# Designing a minibinder for a Weeksella NADPH-dependent FMN reductase

The target is NADPH-dependent FMN reductase from Weeksella: MKVLLFNGALDRRENSVSERICKYFQTQLTQKNIEATIFNIAESNIPILDFSIKETPREVLEMNKIFVETDLQIWFTPLYHGSLTGAMKNAIDWLEISAKLPRPYLTGKRIGLVSWADGMQAMQGINAMESIVKALRAWPLPYSVPVQRPDLFTENQEINAKYETRFKLLIDVLLEGPNQIG

The starting 70-residue binder is: SKERLKEYFKEALEKLEKALKKEDEKTVRKTVSILMLFYLSLPEDFKEDEEKYKELKKKAFEYLEKKEKE

Computed backbone of the complex, before any changes:
Amino acid sequence: MKVLLFNGALDRRENSVSERICKYFQTQLTQKNIEATIFNIAESNIPILDFSIKETPREVLEMNKIFVETDLQIWFTPLYHGSLTGAMKNAIDWLEISAKLPRPYLTGKRIGLVSWADGMQAMQGINAMESIVKALRAWPLPYSVPVQRPDLFTENQEINAKYETRFKLLIDVLLEGPNQIG
Amino acid sequence: SKERLKEYFKEALEKLEKALKKEDEKTVRKTVSILMLFYLSLPEDFKEDEEKYKELKKKAFEYLEKKEKE
């Protein structure tokens, strides 16, 4: 069982919000003996979408291979101008090269969603990603985590218990799905 | 390198053939998908294993179509 942690954030600082959240999810999944791979858009070198290119870029092929190999995913984005990051959207648009595969795009995948903003607007990032996930034939989880960034960390720089509980619930919903609702 | 891509392609062909014999649906679906992606980047003069690829791809799609009907 593998999980993709698809990180749309552009901030690569060691203690950035995206780094802290993605590492938290990776640690939690590893403690459950589940392989979790982080894919960072900021380091991916995915070019601007361009179908006139003769050969598909290697970076695009590697990303698509990772998506083929992972049926369970969690997507992460800060809120940029009411939506996910433009770099993340551009990378997602390259999934078009999967159109002819046995399961095109994101067909049949289960995808959890996490977004953060300074205020109450983080749900806008969740809604934007959910629209994309559905358009690409995936199953967004019935539970997502919008994060108010100022509330994420305690004064001791630990993830606030409120958000830790929510992140753990998202993981439980991702891994076990409807059969946990008994 | 091109030689390294060809080696990965051959290894994936062998993996697909084994998965078809074992009727390992998940491996068949993922491996044929990866082969199709790699085929997009193979050099235009690549002809080694092309007939084997086409044969196994056809078998994989036929197998997967049967499994979806069950």

All structures and outcomes here are computed predictions, and none has been checked by experiment.

## The binder's second helix and its flanks

Does I34K + F38L + L42E bring stronger predicted binding than the template, the best design so far? No, it weakens sharply, and no reliable complex forms. The binder's Ile34 and Phe38, on helix 2, rest against target Lys65, while loop residue Leu42 has no lasting contact. A positive charge and a smaller side chain beside that lysine may spoil the fit.

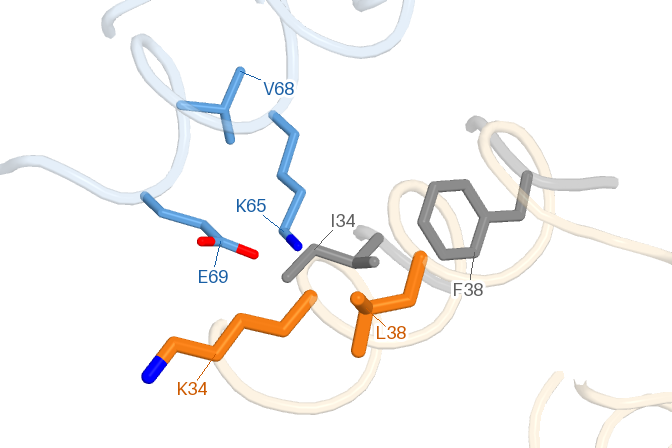
I34K and F38L near target Lys65, Val68 and Glu69, with old side chains gray, new ones orange and target residues blue. The close-ups each come from a single predicted structure, whose polar contacts are dashed; the description keeps to bonds found in a majority of the models.

If the binder carried R29E + F61M, would its modelled binding get stronger? Yes, and this variant becomes the template. The binder's Arg29 sat beside the equally positive target Arg103, whereas Glu29 forms a salt bridge with it. On helix 3, Met61 keeps the phenylalanine's contact with target Pro102. Turning repulsion into attraction is the likelier cause, though neither mutation is tested alone.

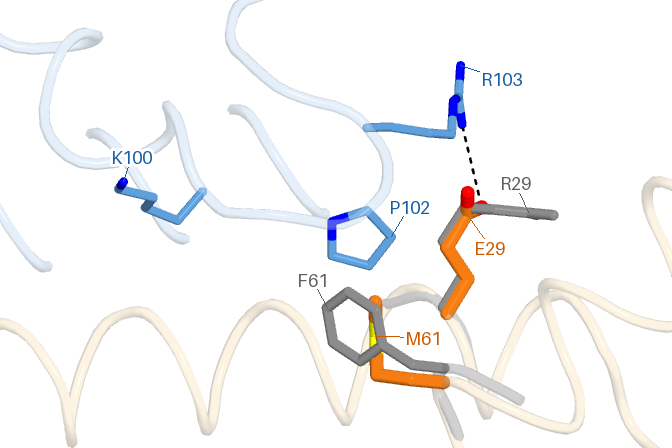
R29E and F61M beside target Lys100, Pro102 and Arg103.

Does L5V + L37A + L64K gain or lose predicted affinity? It loses a great deal, leaving no dependable pose. The binder's Leu37 nestles against target Asn64, Ile97 and Leu101, its Leu64 meets target Pro102, and Leu5, on helix 1, grazes target Arg58. Shrinking one hydrophobic anchor and charging another probably undermines the interface.

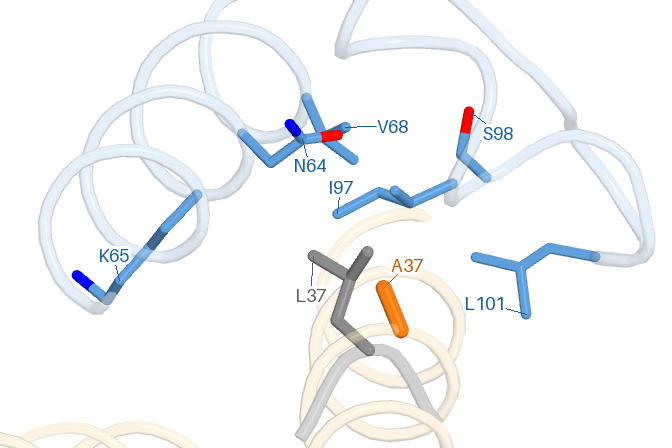
L37A among target Asn64, Ile97 and Leu101.

What verdict would you give M36F + L40Y + S41T? Very unfavourable; computed binding falls steeply. The binder's Phe36 keeps target Leu101 but loses methionine's contact with Pro102, and Tyr40 loses leucine's contact with target Lys100. Thr41 gives up serine's hydrogen bond to target Thr56. These bulkier side chains may keep helix 2 from seating properly.

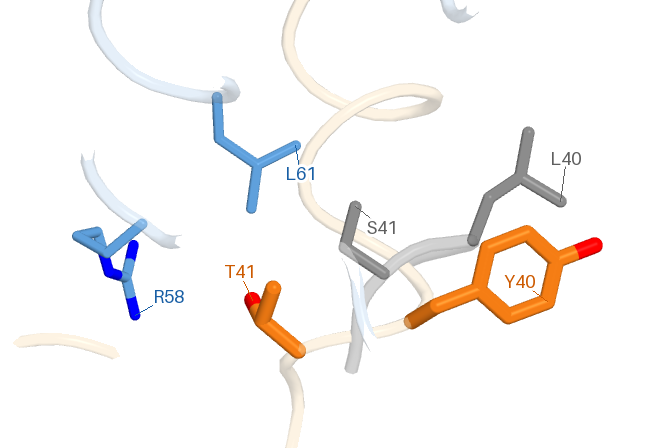
S41T and L40Y with target Arg58 and Leu61, the old binder overlaid on the new pose.

True or false: K30S + L37F strengthens predicted binding. False; it is far weaker, and the model cannot place the binder reliably. Serine is too short and neutral to reproduce the salt bridge from binder Lys30 to target Asp71. A rigid ring may also suit the hollow by target Ile97 less well than Leu37 does.

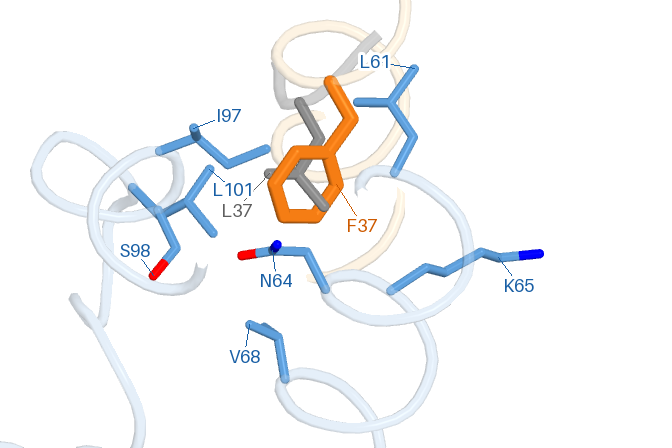
L37F among target Asn64, Ile97 and Leu101.

## Around the target's Thr56 and Arg103

Would you expect Y8W + S41V to loosen the binder's hold? No, the modelled hold is about the same, and the template stays. The binder's Trp8 only brushes target Lys65, where tyrosine lay against it. Val41 still contacts target Thr56 and Leu61 without serine's hydrogen bond, suggesting that bond is dispensable.

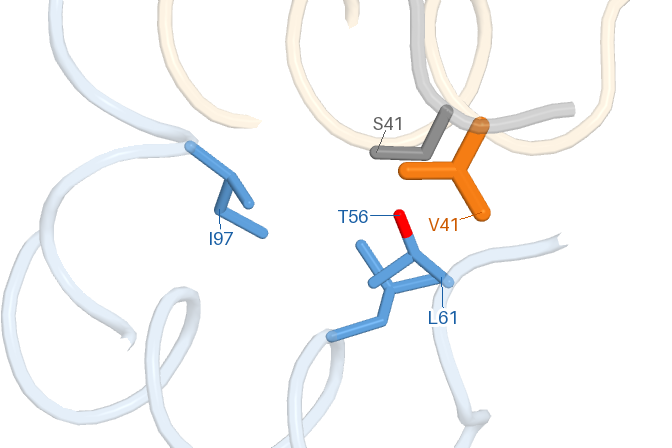
S41V beside target Thr56, Leu61 and Ile97.

Does E29Q + S33D improve predicted binding? No, it weakens greatly. The binder's Gln29 still touches target Arg103, but a neutral amide cannot keep the salt bridge. Asp33 trades serine's contact with target Val68 for one with Pro102, putting a probably unwelcome charge against a nonpolar surface.

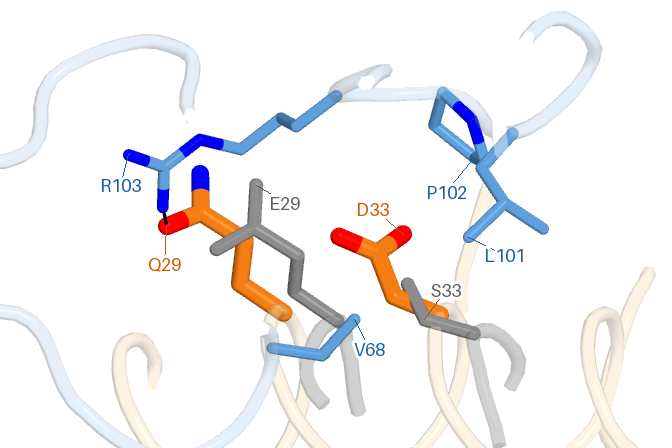
S33D and E29Q near target Val68, Pro102 and Arg103.

With S41H + L42R, would modelled binding get stronger? Yes, and this variant is the new template. The binder's His41 hydrogen-bonds to the backbone of target Ile97 instead of to Thr56. Arg42 keeps leucine's contacts with target Glu55 and Leu61, adding a salt bridge to Glu55 and a hydrogen bond to the Thr56 backbone. Together these seem to outweigh its closeness to positive target Arg58.

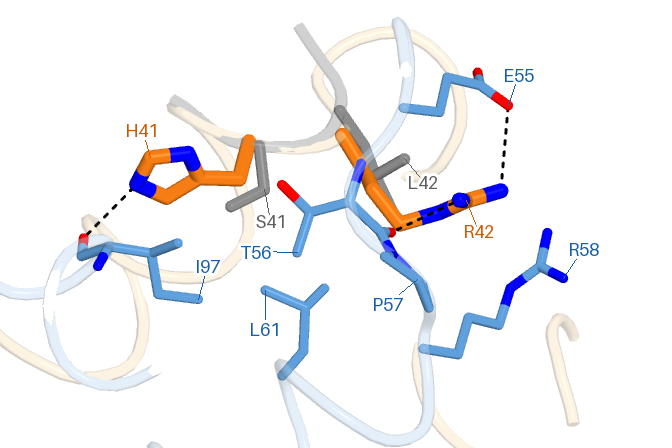
L42R and S41H with target Glu55, Thr56, Arg58, Leu61 and Ile97.

## Along the target helix from Arg58 to Glu69

Is predicted affinity gained or lost with L37M + D45G? Much is lost. The binder's Met37 keeps target Asn64 and Ile97 and reaches Leu101, but drops leucine's contacts with Leu61 and Lys65. Gly45 removes aspartate's salt bridge to target Arg58 and may destabilize helix 3. Either mutation could be responsible.

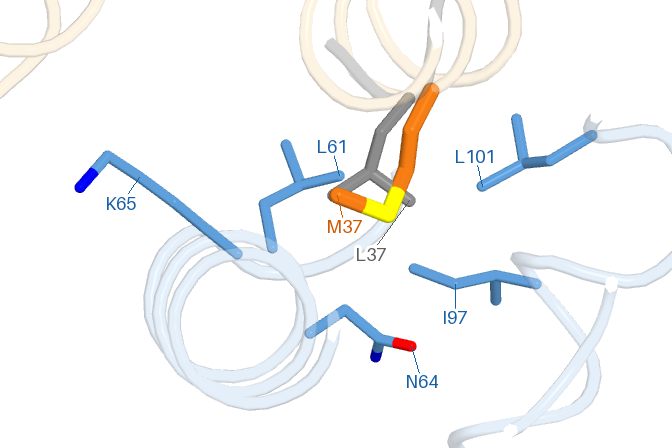
L37M among target Leu61, Asn64, Lys65, Ile97 and Leu101.

How would you judge K2R + K30L + V32Y? Unfavourable; computed binding goes down. The binder's Arg2, like the lysine before it, sits by positive target Arg58, and Tyr32 meets target Pro102 more fully than valine did. Leu30 lies against target Val68 and Glu69 but forfeits the Asp71 salt bridge and a backbone hydrogen bond, apparently a poor trade.

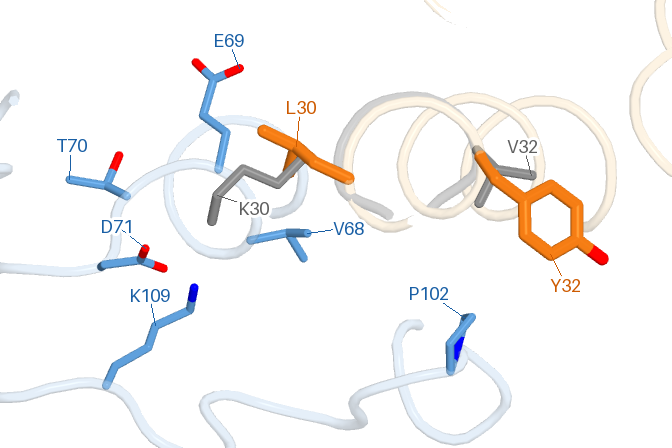
K30L and V32Y near target Val68, Glu69, Asp71 and Pro102.

True or false: S1H + Y8Q strengthens predicted binding. False; it is essentially unchanged, so the template stays. The binder's first residue skims target Arg58 either way. Gln8 replaces tyrosine's contacts with target Lys65 and Glu69 with a hydrogen bond to Glu62, perhaps an even exchange.

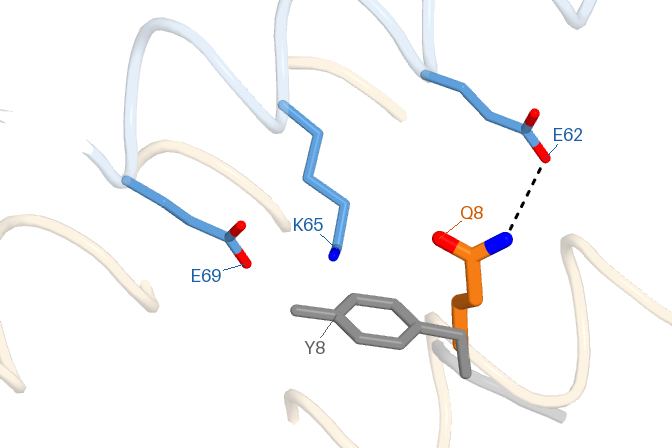
Y8Q with target Glu62, Lys65 and Glu69.

## The interface center and its surroundings

Should L40K + D49F + Y63F loosen the modelled hold? No, it hardly changes, and the template is kept. Binder position 40 only grazes target Lys100 as either leucine or lysine, and positions 49 and 63 make no lasting contact. The binder's His41 moves its hydrogen bond from target Ile97 to Thr56 at no apparent cost.

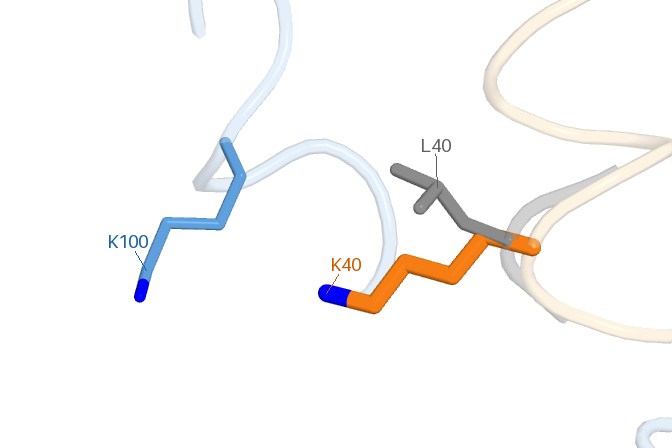
L40K near target Lys100.

Does M36D + L37E produce stronger predicted binding? No, it collapses, with no trustworthy pose. The binder's Met36 covers target Leu101 and Pro102, and Leu37 contacts target Leu61 and Ile97. Two carboxylates would have to shed water to sit against these nonpolar residues, which is probably too costly.

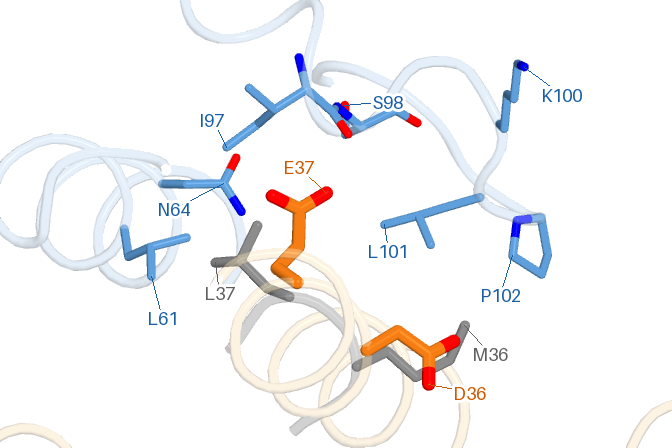
L37E and M36D among target Leu61, Ile97, Leu101 and Pro102.

If the binder carried E29Y + R42L, would modelled binding strengthen? No, it would weaken markedly. The binder's Tyr29 still touches target Arg103, and Leu42 still touches target Glu55, Arg58 and Leu61. However, both salt bridges and arginine's hydrogen bond to the Thr56 backbone vanish, suggesting that shape alone is not enough here.

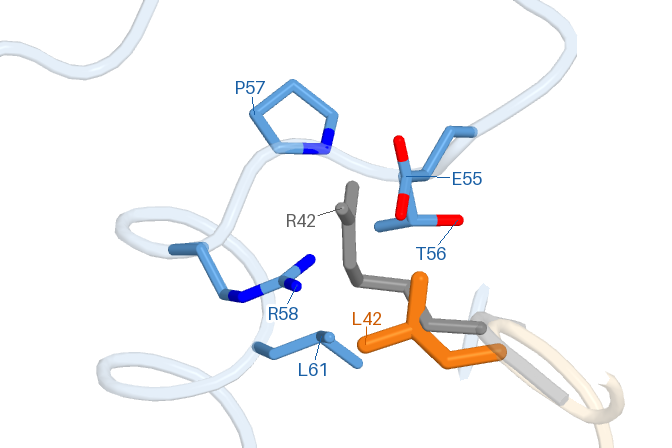
R42L beside target Glu55, Thr56, Arg58 and Leu61.

Does T31S + Y39F + D49F gain or lose predicted affinity? It gains, and becomes the template. None of these binder positions contacts the target steadily, before or after. Binder Leu5 picks up target Leu61 while binder Ile34 loses target Val68, but the contacts do not explain the gain.

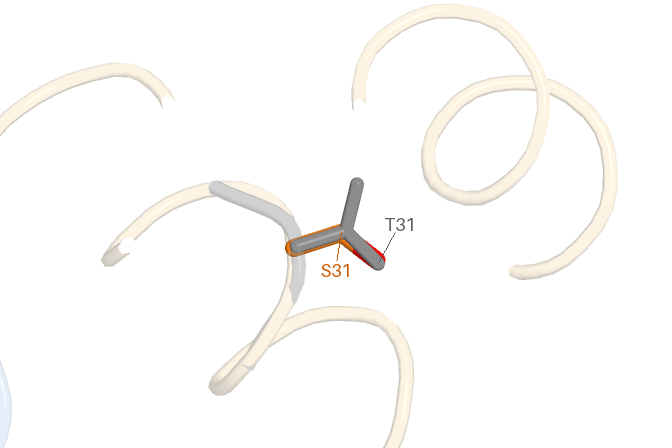
T31S, with no target residue close enough to be drawn.

What is your verdict on E29A + L37F + L40Q? Strongly unfavourable; computed binding drops far. The binder's Ala29 cannot form the salt bridge to target Arg103, and Phe37 keeps most of leucine's neighbours but loses target Lys65. Position 40 stays peripheral, so the first two mutations are the likelier causes.

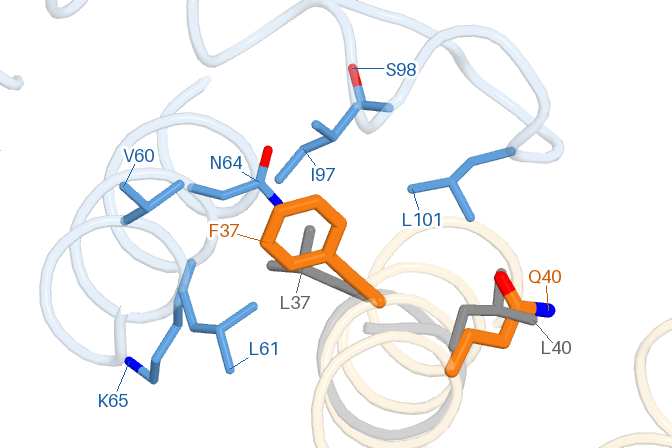
L37F and L40Q near target Leu61, Asn64, Lys65, Ile97 and Leu101.

## What this target wants from a binder

The best design carries R29E + T31S + Y39F + S41H + L42R + D49F + F61M and is predicted, with a confident interface, to bind far better than the start: SKERLKEYFKEALEKLEKALKKEDEKTVEKSVSILMLFFLHRPEDFKEFEEKYKELKKKAMEYLEKKEKE

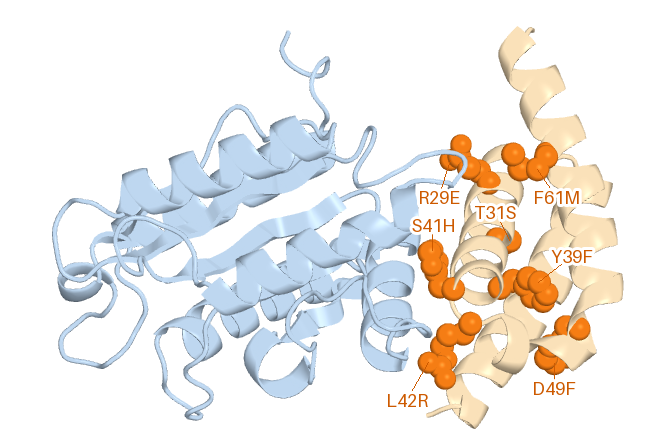
The final complex, with the target pale blue, the binder pale orange and side chains that differ from the start as orange spheres.

The predictions favor a hydrophobic center on the binder's helix 2. Leu37 fits among target Leu61, Ile97 and Leu101, and every variant replacing it fares far worse, though always with other mutations present. Binder Met36, Met61 and Leu64 cover the target's Leu101–Pro102 loop, while Ile34 and Phe38 lie along target Lys65.

Around that center, the predictions favor complementary charges: binder Glu29 for target Arg103, Lys30 for Asp71, Arg42 for Glu55 and Asp45 for Arg58. Binder His41 supplies a hydrogen bond nearby, and positions 1 and 8 appear tolerant. The changes to avoid are adding charge to the hydrophobic center, reshaping Leu37 or Met36, and trading the surrounding salt bridges for neutral contacts.